Biochemist: Which surface of malonyl CoA-ACP transacylase, from Actinomycetes, does this minibinder cover?

The target: MIGDIIPDTVAATVAGAPVLVAEVDAREALLRDGPAAALPAPGTSEGRQLRRWLTQLIVTEWVITTEAEALGVTAGEAPAEENLLPDATARLELGSVAAAAPPLEQVRPVIAEHLRAAARRRAFRVWLDARRAEQVRLAPGYEHPGDPRQPDNTHRH

The starting binder: MTAEERIQDAKAALATSPDPLLAALRLAAAISKFADTGEITADFLARLAREFREERERRRRDPSAASLSPYNDVFEDLALEYIDFVKARLER

A model of the two together, with the target as the first chain:
Amino acid sequence: MIGDIIPDTVAATVAGAPVLVAEVDAREALLRDGPAAALPAPGTSEGRQLRRWLTQLIVTEWVITTEAEALGVTAGEAPAEENLLPDATARLELGSVAAAAPPLEQVRPVIAEHLRAAARRRAFRVWLDARRAEQVRLAPGYEHPGDPRQPDNTHRH
Amino acid sequence: MTAEERIQDAKAALATSPDPLLAALRLAAAISKFADTGEITADFLARLAREFREERERRRRDPSAASLSPYNDVFEDLALEYIDFVKARLER
């Protein structure tokens, strides 16, 4: 067994599935067909950084599209109101007792749905960050644009 | 249309795009193009990033936006990262 070799045709893997350089090329070609036909010149540092960033878009989309269905499906399974973090939900419940006022009960469903949406957004973001860290491997030349070890990352000195 | 107006249009399109990956890519490409030609500055990009963050904060506080998918937010964050990368290059 010799150490792992990432083929020149693979820009990244997501959970072992290869993102091909051809897929990066195809997305870049879409830009050439549109109103923003002028891209950074090929073979320049700026051009390589755009391709690195494009790779980030693709791997993020892959993580989301193959697995965000679970979060999107579980959005309909958002925790019951009493299972959310207790301050906002508990205040709504206790508020109906303390206030005895019709206005709070009339707005409670809107507030509850807003809090569920915020919780889902937070859970989705936590999930995405974890899955990208766990599942994404980047080939040489396709490192994160901000990776200090790759040659095209320029920063102040 | 000016370079700055083209970029602002691309930014506005991203928030509601049904294909936020493509919208983010178009924004990034425009930024790189106009940074290369010298038609935008680091100061413009700093303002653009600030506007992005302010718009995101407004949407987060607006209950009527509760049903919006967080999918576009992810690609806006990636676009903000790219803006910061180009701004840093222009500040050299």
């Amino acid at each position: 067994m010799i150490g792992d070799i990432i083929p020149d045709t693979v820009a990244a893997t997501v959970a072992g599935a290869p993102v091909l350089v051809a897929e990066v090329d195809a997305r870049e070609a879409l830009l050439r067909d549109g109103p923003a036909a002028a891209l950074p010149a090929p073979g320049t540092s700026e051009g390589r950084q755009l391709r690195r960033w494009l790779t980030q878009l693709i791997v993020t989309e892959w993580v989301i599209t193959t697995e965000a269905e679970a979060l999107g499906v579980t959005a309909g399974e958002a925790p019951a109101e009493e299972n959310l973090l207790p301050d906002a939900t508990a205040r709504l419940e206790l508020g109906s007792v303390a206030a005895a006022a019709p206005p709070l009960e009339q707005v409670r469903p809107v507030i509850a749905e807003h809090l569920r949406a915020a919780a889902r957004r937070r859970a989705f973001r936590v999930w995405l960050d974890a899955r990208r860290a766990e599942q994404v491997r980047l080939a040489p030349g396709y490192e994160h644009p901000g990776d200090p070890r790759q040659p095209d990352n320029t920063h102040r000195h | 249309m000016t370079a700055e107006e083209r970029i602002q249009d691309a930014k506005a399109a991203l928030a509601t795009s049904p294909d936020p990956l493509l919208a983010a890519l178009r924004l990034a490409a425009a930024i790189s193009k106009f940074a290369d030609t010298g038609e935008i500055t680091a100061d413009f990009l700093a303002r653009l990033a600030r506007e992005f963050r302010e718009e995101r904060e407004r949407r987060r506080r607006d209950p009527s936006a509760a049903s919006l998918s967080p999918y576009n937010d992810v690609f806006e964050d990636l676009a903000l990262e790219y803006i910061d990368f180009v701004k840093a290059r222009l500040e050299r």

Structural biologist: A mostly helical face, with target W53, L57 and F124 amid charged E61, R121 and R125. All structures and binding effects here are computed, not measured.

Biochemist: Do the binder mutations F75N and R89Q improve complementarity?

Structural biologist: No, predicted binding is far worse. In the parent sequence, F75 lies against target L57 and E61, and R89 against target E46. This candidate has no reliable pose, so its contacts are unknown.

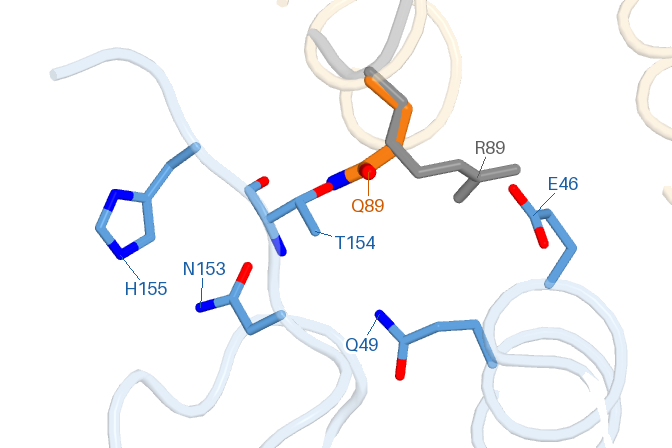
R89Q near target E46 and Q49, with old side chains gray, new ones orange and target residues blue. Throughout, dashed lines are the polar contacts of just the one model drawn; the text counts only contacts that most of the models share.

Biochemist: Should P63L with F75N go into affinity maturation?

Structural biologist: No, they seem to undermine predicted binding severely. Residue 63 moves from target H114 to V110, while N75 makes no lasting contact. Both candidates with N75 suffer, suggesting that a small amide cannot replace the ring.

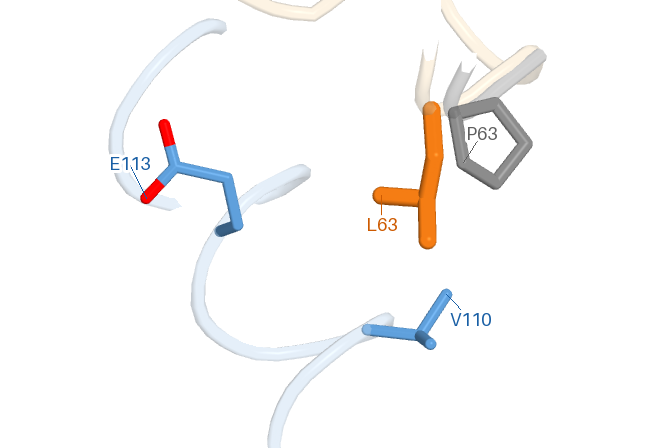
P63L near target V110 and E113.

Biochemist: What happens with Y82F?

Structural biologist: Predicted binding improves. The ring keeps target L50 and W53 and adds L39, while binder D36 gains a hydrogen bond to the target's A37 backbone. Dropping the hydroxyl probably suits this greasy patch. F82 joins the parent sequence.

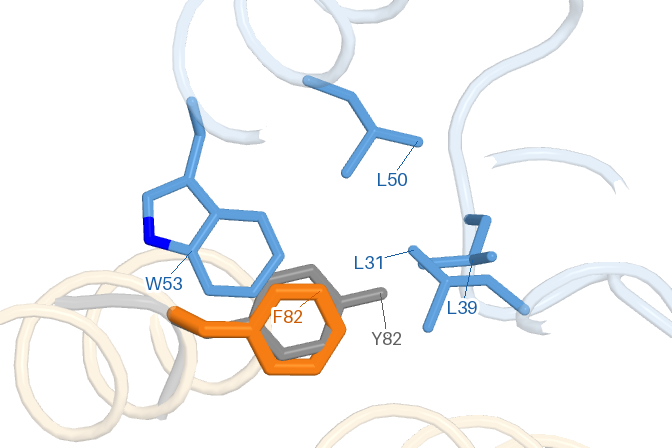
Y82F among target L31, L39, L50 and W53.

Biochemist: Do A28R and S32I improve the fit?

Structural biologist: No, modelled binding worsens sharply. A28 sits against target W53 and S32 against target L39. Larger side chains may crowd them, but no dependable pose emerges to confirm that.

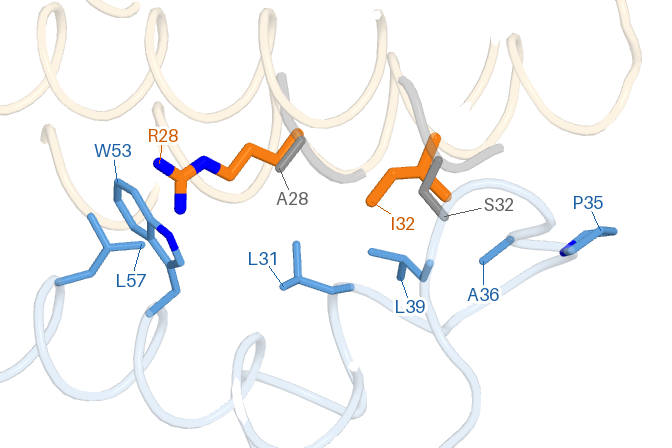
A28R and S32I near target L39 and W53.

Biochemist: Is S67V worth including?

Structural biologist: It's optional; predicted binding seems unaffected. Neither side chain holds onto the target from this loop, though binder D73 loses its salt bridge to target R121. The parent keeps serine.

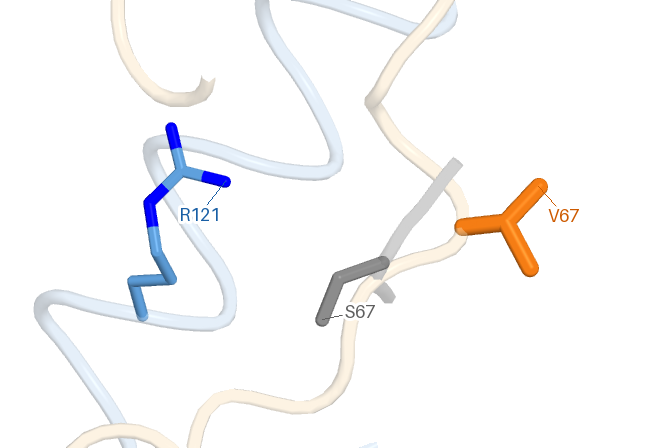
S67V near target R121.

Biochemist: What if we go with L21R and P63H?

Structural biologist: Predicted binding weakens. L21 touches target L57, I58 and E61, whereas arginine retains only E61. H63 adds hydrogen bonds to target H114, which apparently cannot offset the lost hydrophobic packing.

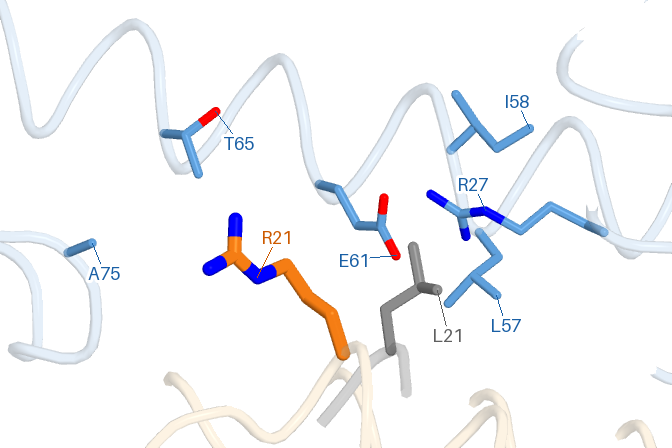
L21R near target L57, I58 and E61.

Biochemist: Do S32A and L68I make a better match?

Structural biologist: Yes, computed binding improves. Alanine keeps serine's contact with target L39 and may suit that nonpolar neighbor better. L68 only grazes target R121, while I68 makes a backbone hydrogen bond to it. Either could be responsible, and both enter the parent sequence.

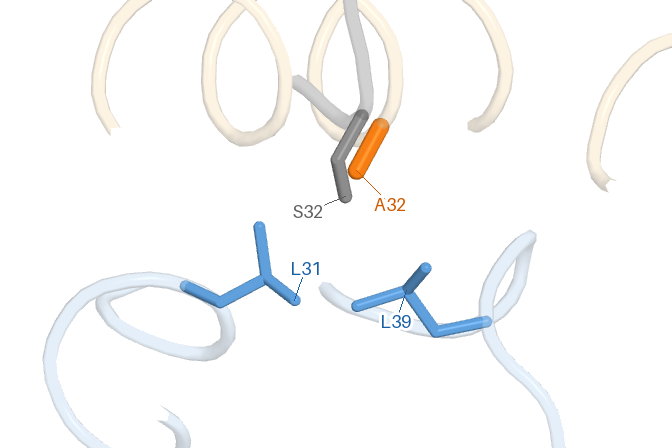
S32A beside target L31 and L39.

Biochemist: Should L21N and L25K go forward?

Structural biologist: No, predicted binding drops steeply, and the pose shifts. N21 hydrogen-bonds to target E61 but gives up L57. L25 rests on target R27 and L57; lysine there puts positive charge near R27 and among target leucines, probably an unfavorable setting.

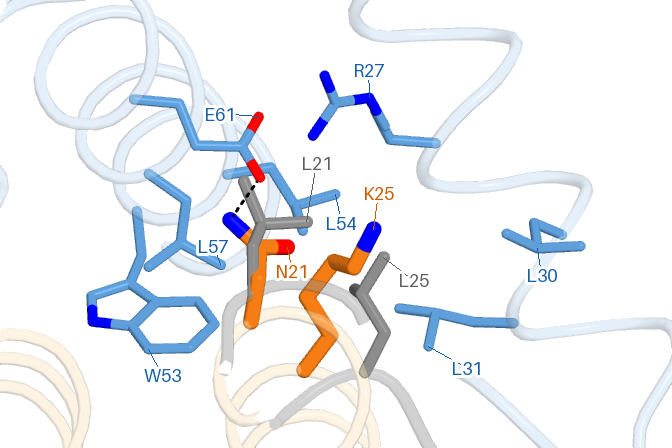
L21N and L25K near target R27, L57 and E61.

Biochemist: What do L21Q and F82Y do?

Structural biologist: They weaken predicted binding. Q21 hydrogen-bonds to target R27 and E61 but, like the other polar replacements, leaves L57. Y82 loses target L31 and L39, consistent with the earlier preference for phenylalanine.

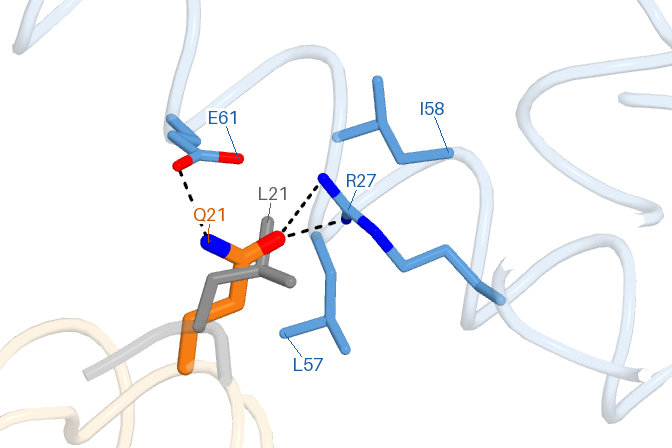
L21Q near target R27, L57 and E61.

Biochemist: Do A29M and P63T improve complementarity?

Structural biologist: No, predicted binding is about the same. M29 settles against target L30 and L31, and T63 against target H114, where their predecessors only brush. The added contact brings no evident gain, so the parent stands.

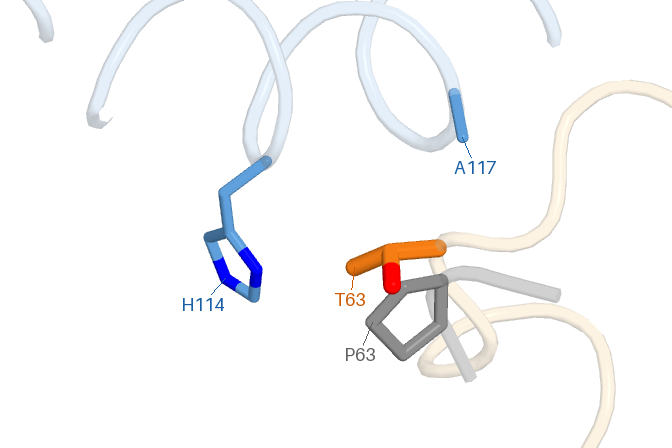
P63T near target H114 and A117.

Biochemist: Do A24L and A28M belong in the maturation round?

Structural biologist: No, they appear to damage modelled binding badly. L24 presses on target L57, which alanine only skims. Residue 28 trades target W53 for L31 and L57, and binder F75 loses target L57 and T60. The added bulk may displace that ring.

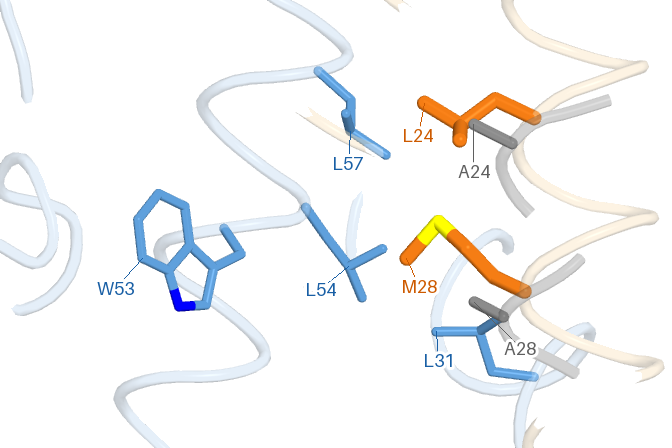
A24L and A28M near target L31, W53 and L57.

Biochemist: What happens with S67P and Y71R?

Structural biologist: Predicted binding improves. R71 preserves tyrosine's contact with target I64 and adds a salt bridge to E61. Residue 67 still has no stable contact, though proline might stiffen the loop. Their effects can't be separated, and the parent sequence takes both.

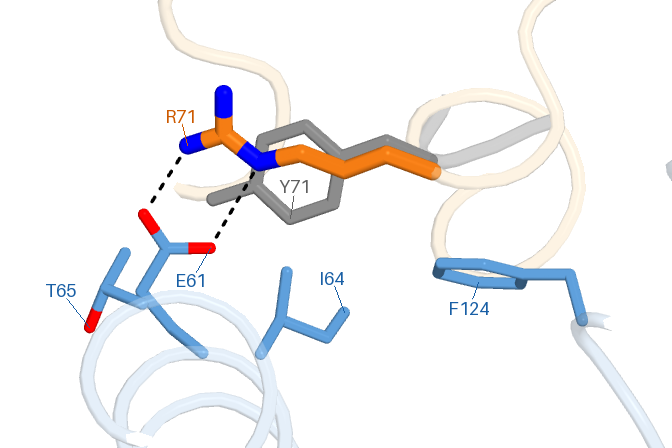
Y71R near target E61 and I64.

Biochemist: Do R60H and L78F tighten the fit?

Structural biologist: No, computed binding is essentially unchanged. H60 keeps a backbone hydrogen bond with target H114 and removes a like charge near target R121. F78 extends leucine's packing from target L57 to W53, Q56 and T60, but binder F75 loses T60 and I68 loses R121. Gains and losses may cancel, and neither mutation is kept.

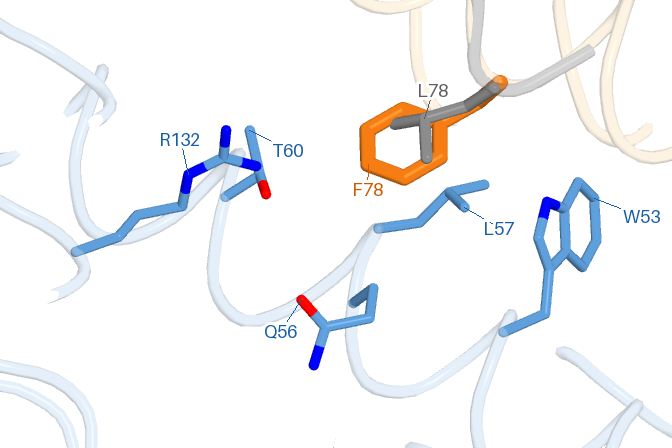
L78F near target W53, Q56, L57 and T60.

Biochemist: Should we carry A28E and F75L forward?

Structural biologist: No, predicted binding falls drastically. E28 still meets target W53, now bringing charge to an aromatic face. F75 spans target L57, T60 and E61, while leucine scarcely reaches L57. The binder shifts, and its D36 loses hydrogen bonds to the target loop.

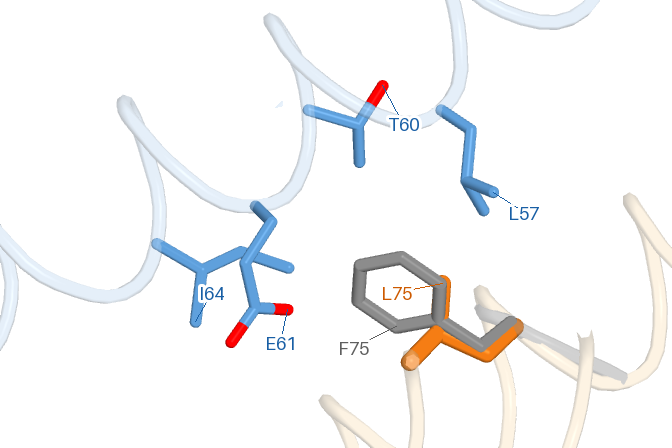
F75L near target L57, T60 and E61.

Biochemist: What comes of I68E and P70I?

Structural biologist: Nothing really; predicted binding is roughly unchanged. E68 gives up isoleucine's contact with target R121, while I70 touches target R121 and F124 as proline does. Binder R71 also loses its salt bridge, so that may be dispensable. The parent stays.

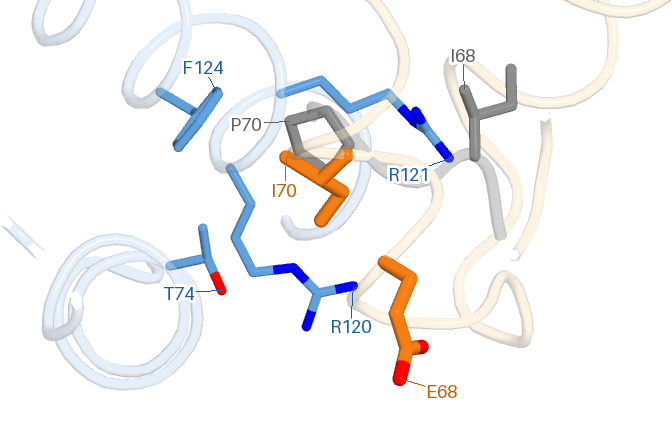
I68E and P70I near target R121 and F124.

Biochemist: Do A32W and P63L improve the interface?

Structural biologist: No, modelled binding worsens. L63 keeps target H114 and adds L94 and V110. Residue 32 moves from target L39 to P40, and binder D36 loses its hydrogen bonds to the target's A37 and A38 backbone. Tryptophan may be too large beside that loop.

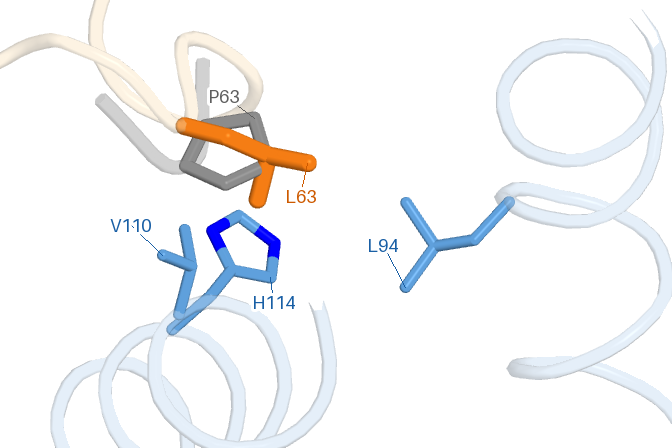
P63L near target L94, V110 and H114.

Biochemist: Which candidate is best overall?

Structural biologist: The one carrying S32A, S67P, L68I, Y71R and Y82F. Its predicted binding is far better than the starting binder's, with a confidently modelled interface.

Its sequence: MTAEERIQDAKAALATSPDPLLAALRLAAAIAKFADTGEITADFLARLAREFREERERRRRDPSAAPISPRNDVFEDLALEFIDFVKARLER

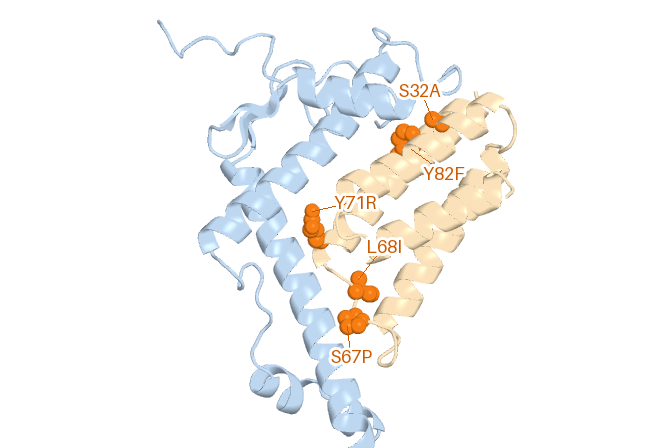
The final complex, with the target pale blue, the binder pale orange and changed side chains as orange spheres.

Biochemist: So what does this target want from a binder?

Structural biologist: The predictions favor a hydrophobic center: binder L21, L25, F75 and L78 around target L57, and F82 against target L39, L50 and W53. They favor small residues at binder 24, 28 and 32. Around that center, the best model pairs binder R71 with target E61, D73 and D77 with target R125, and R89 and R92 with target E46, while binder D36 holds the loop backbone. Binder 29, 60, 63, 67, 68, 70 and 78 tolerate some change.

Avoid polar replacements at binder 21 and 25, bulk at 24, 28 and 32, a smaller side chain at 75 and a hydroxyl on the ring at 82. Only that last preference is isolated by a single mutation; the others are inferred from pairs.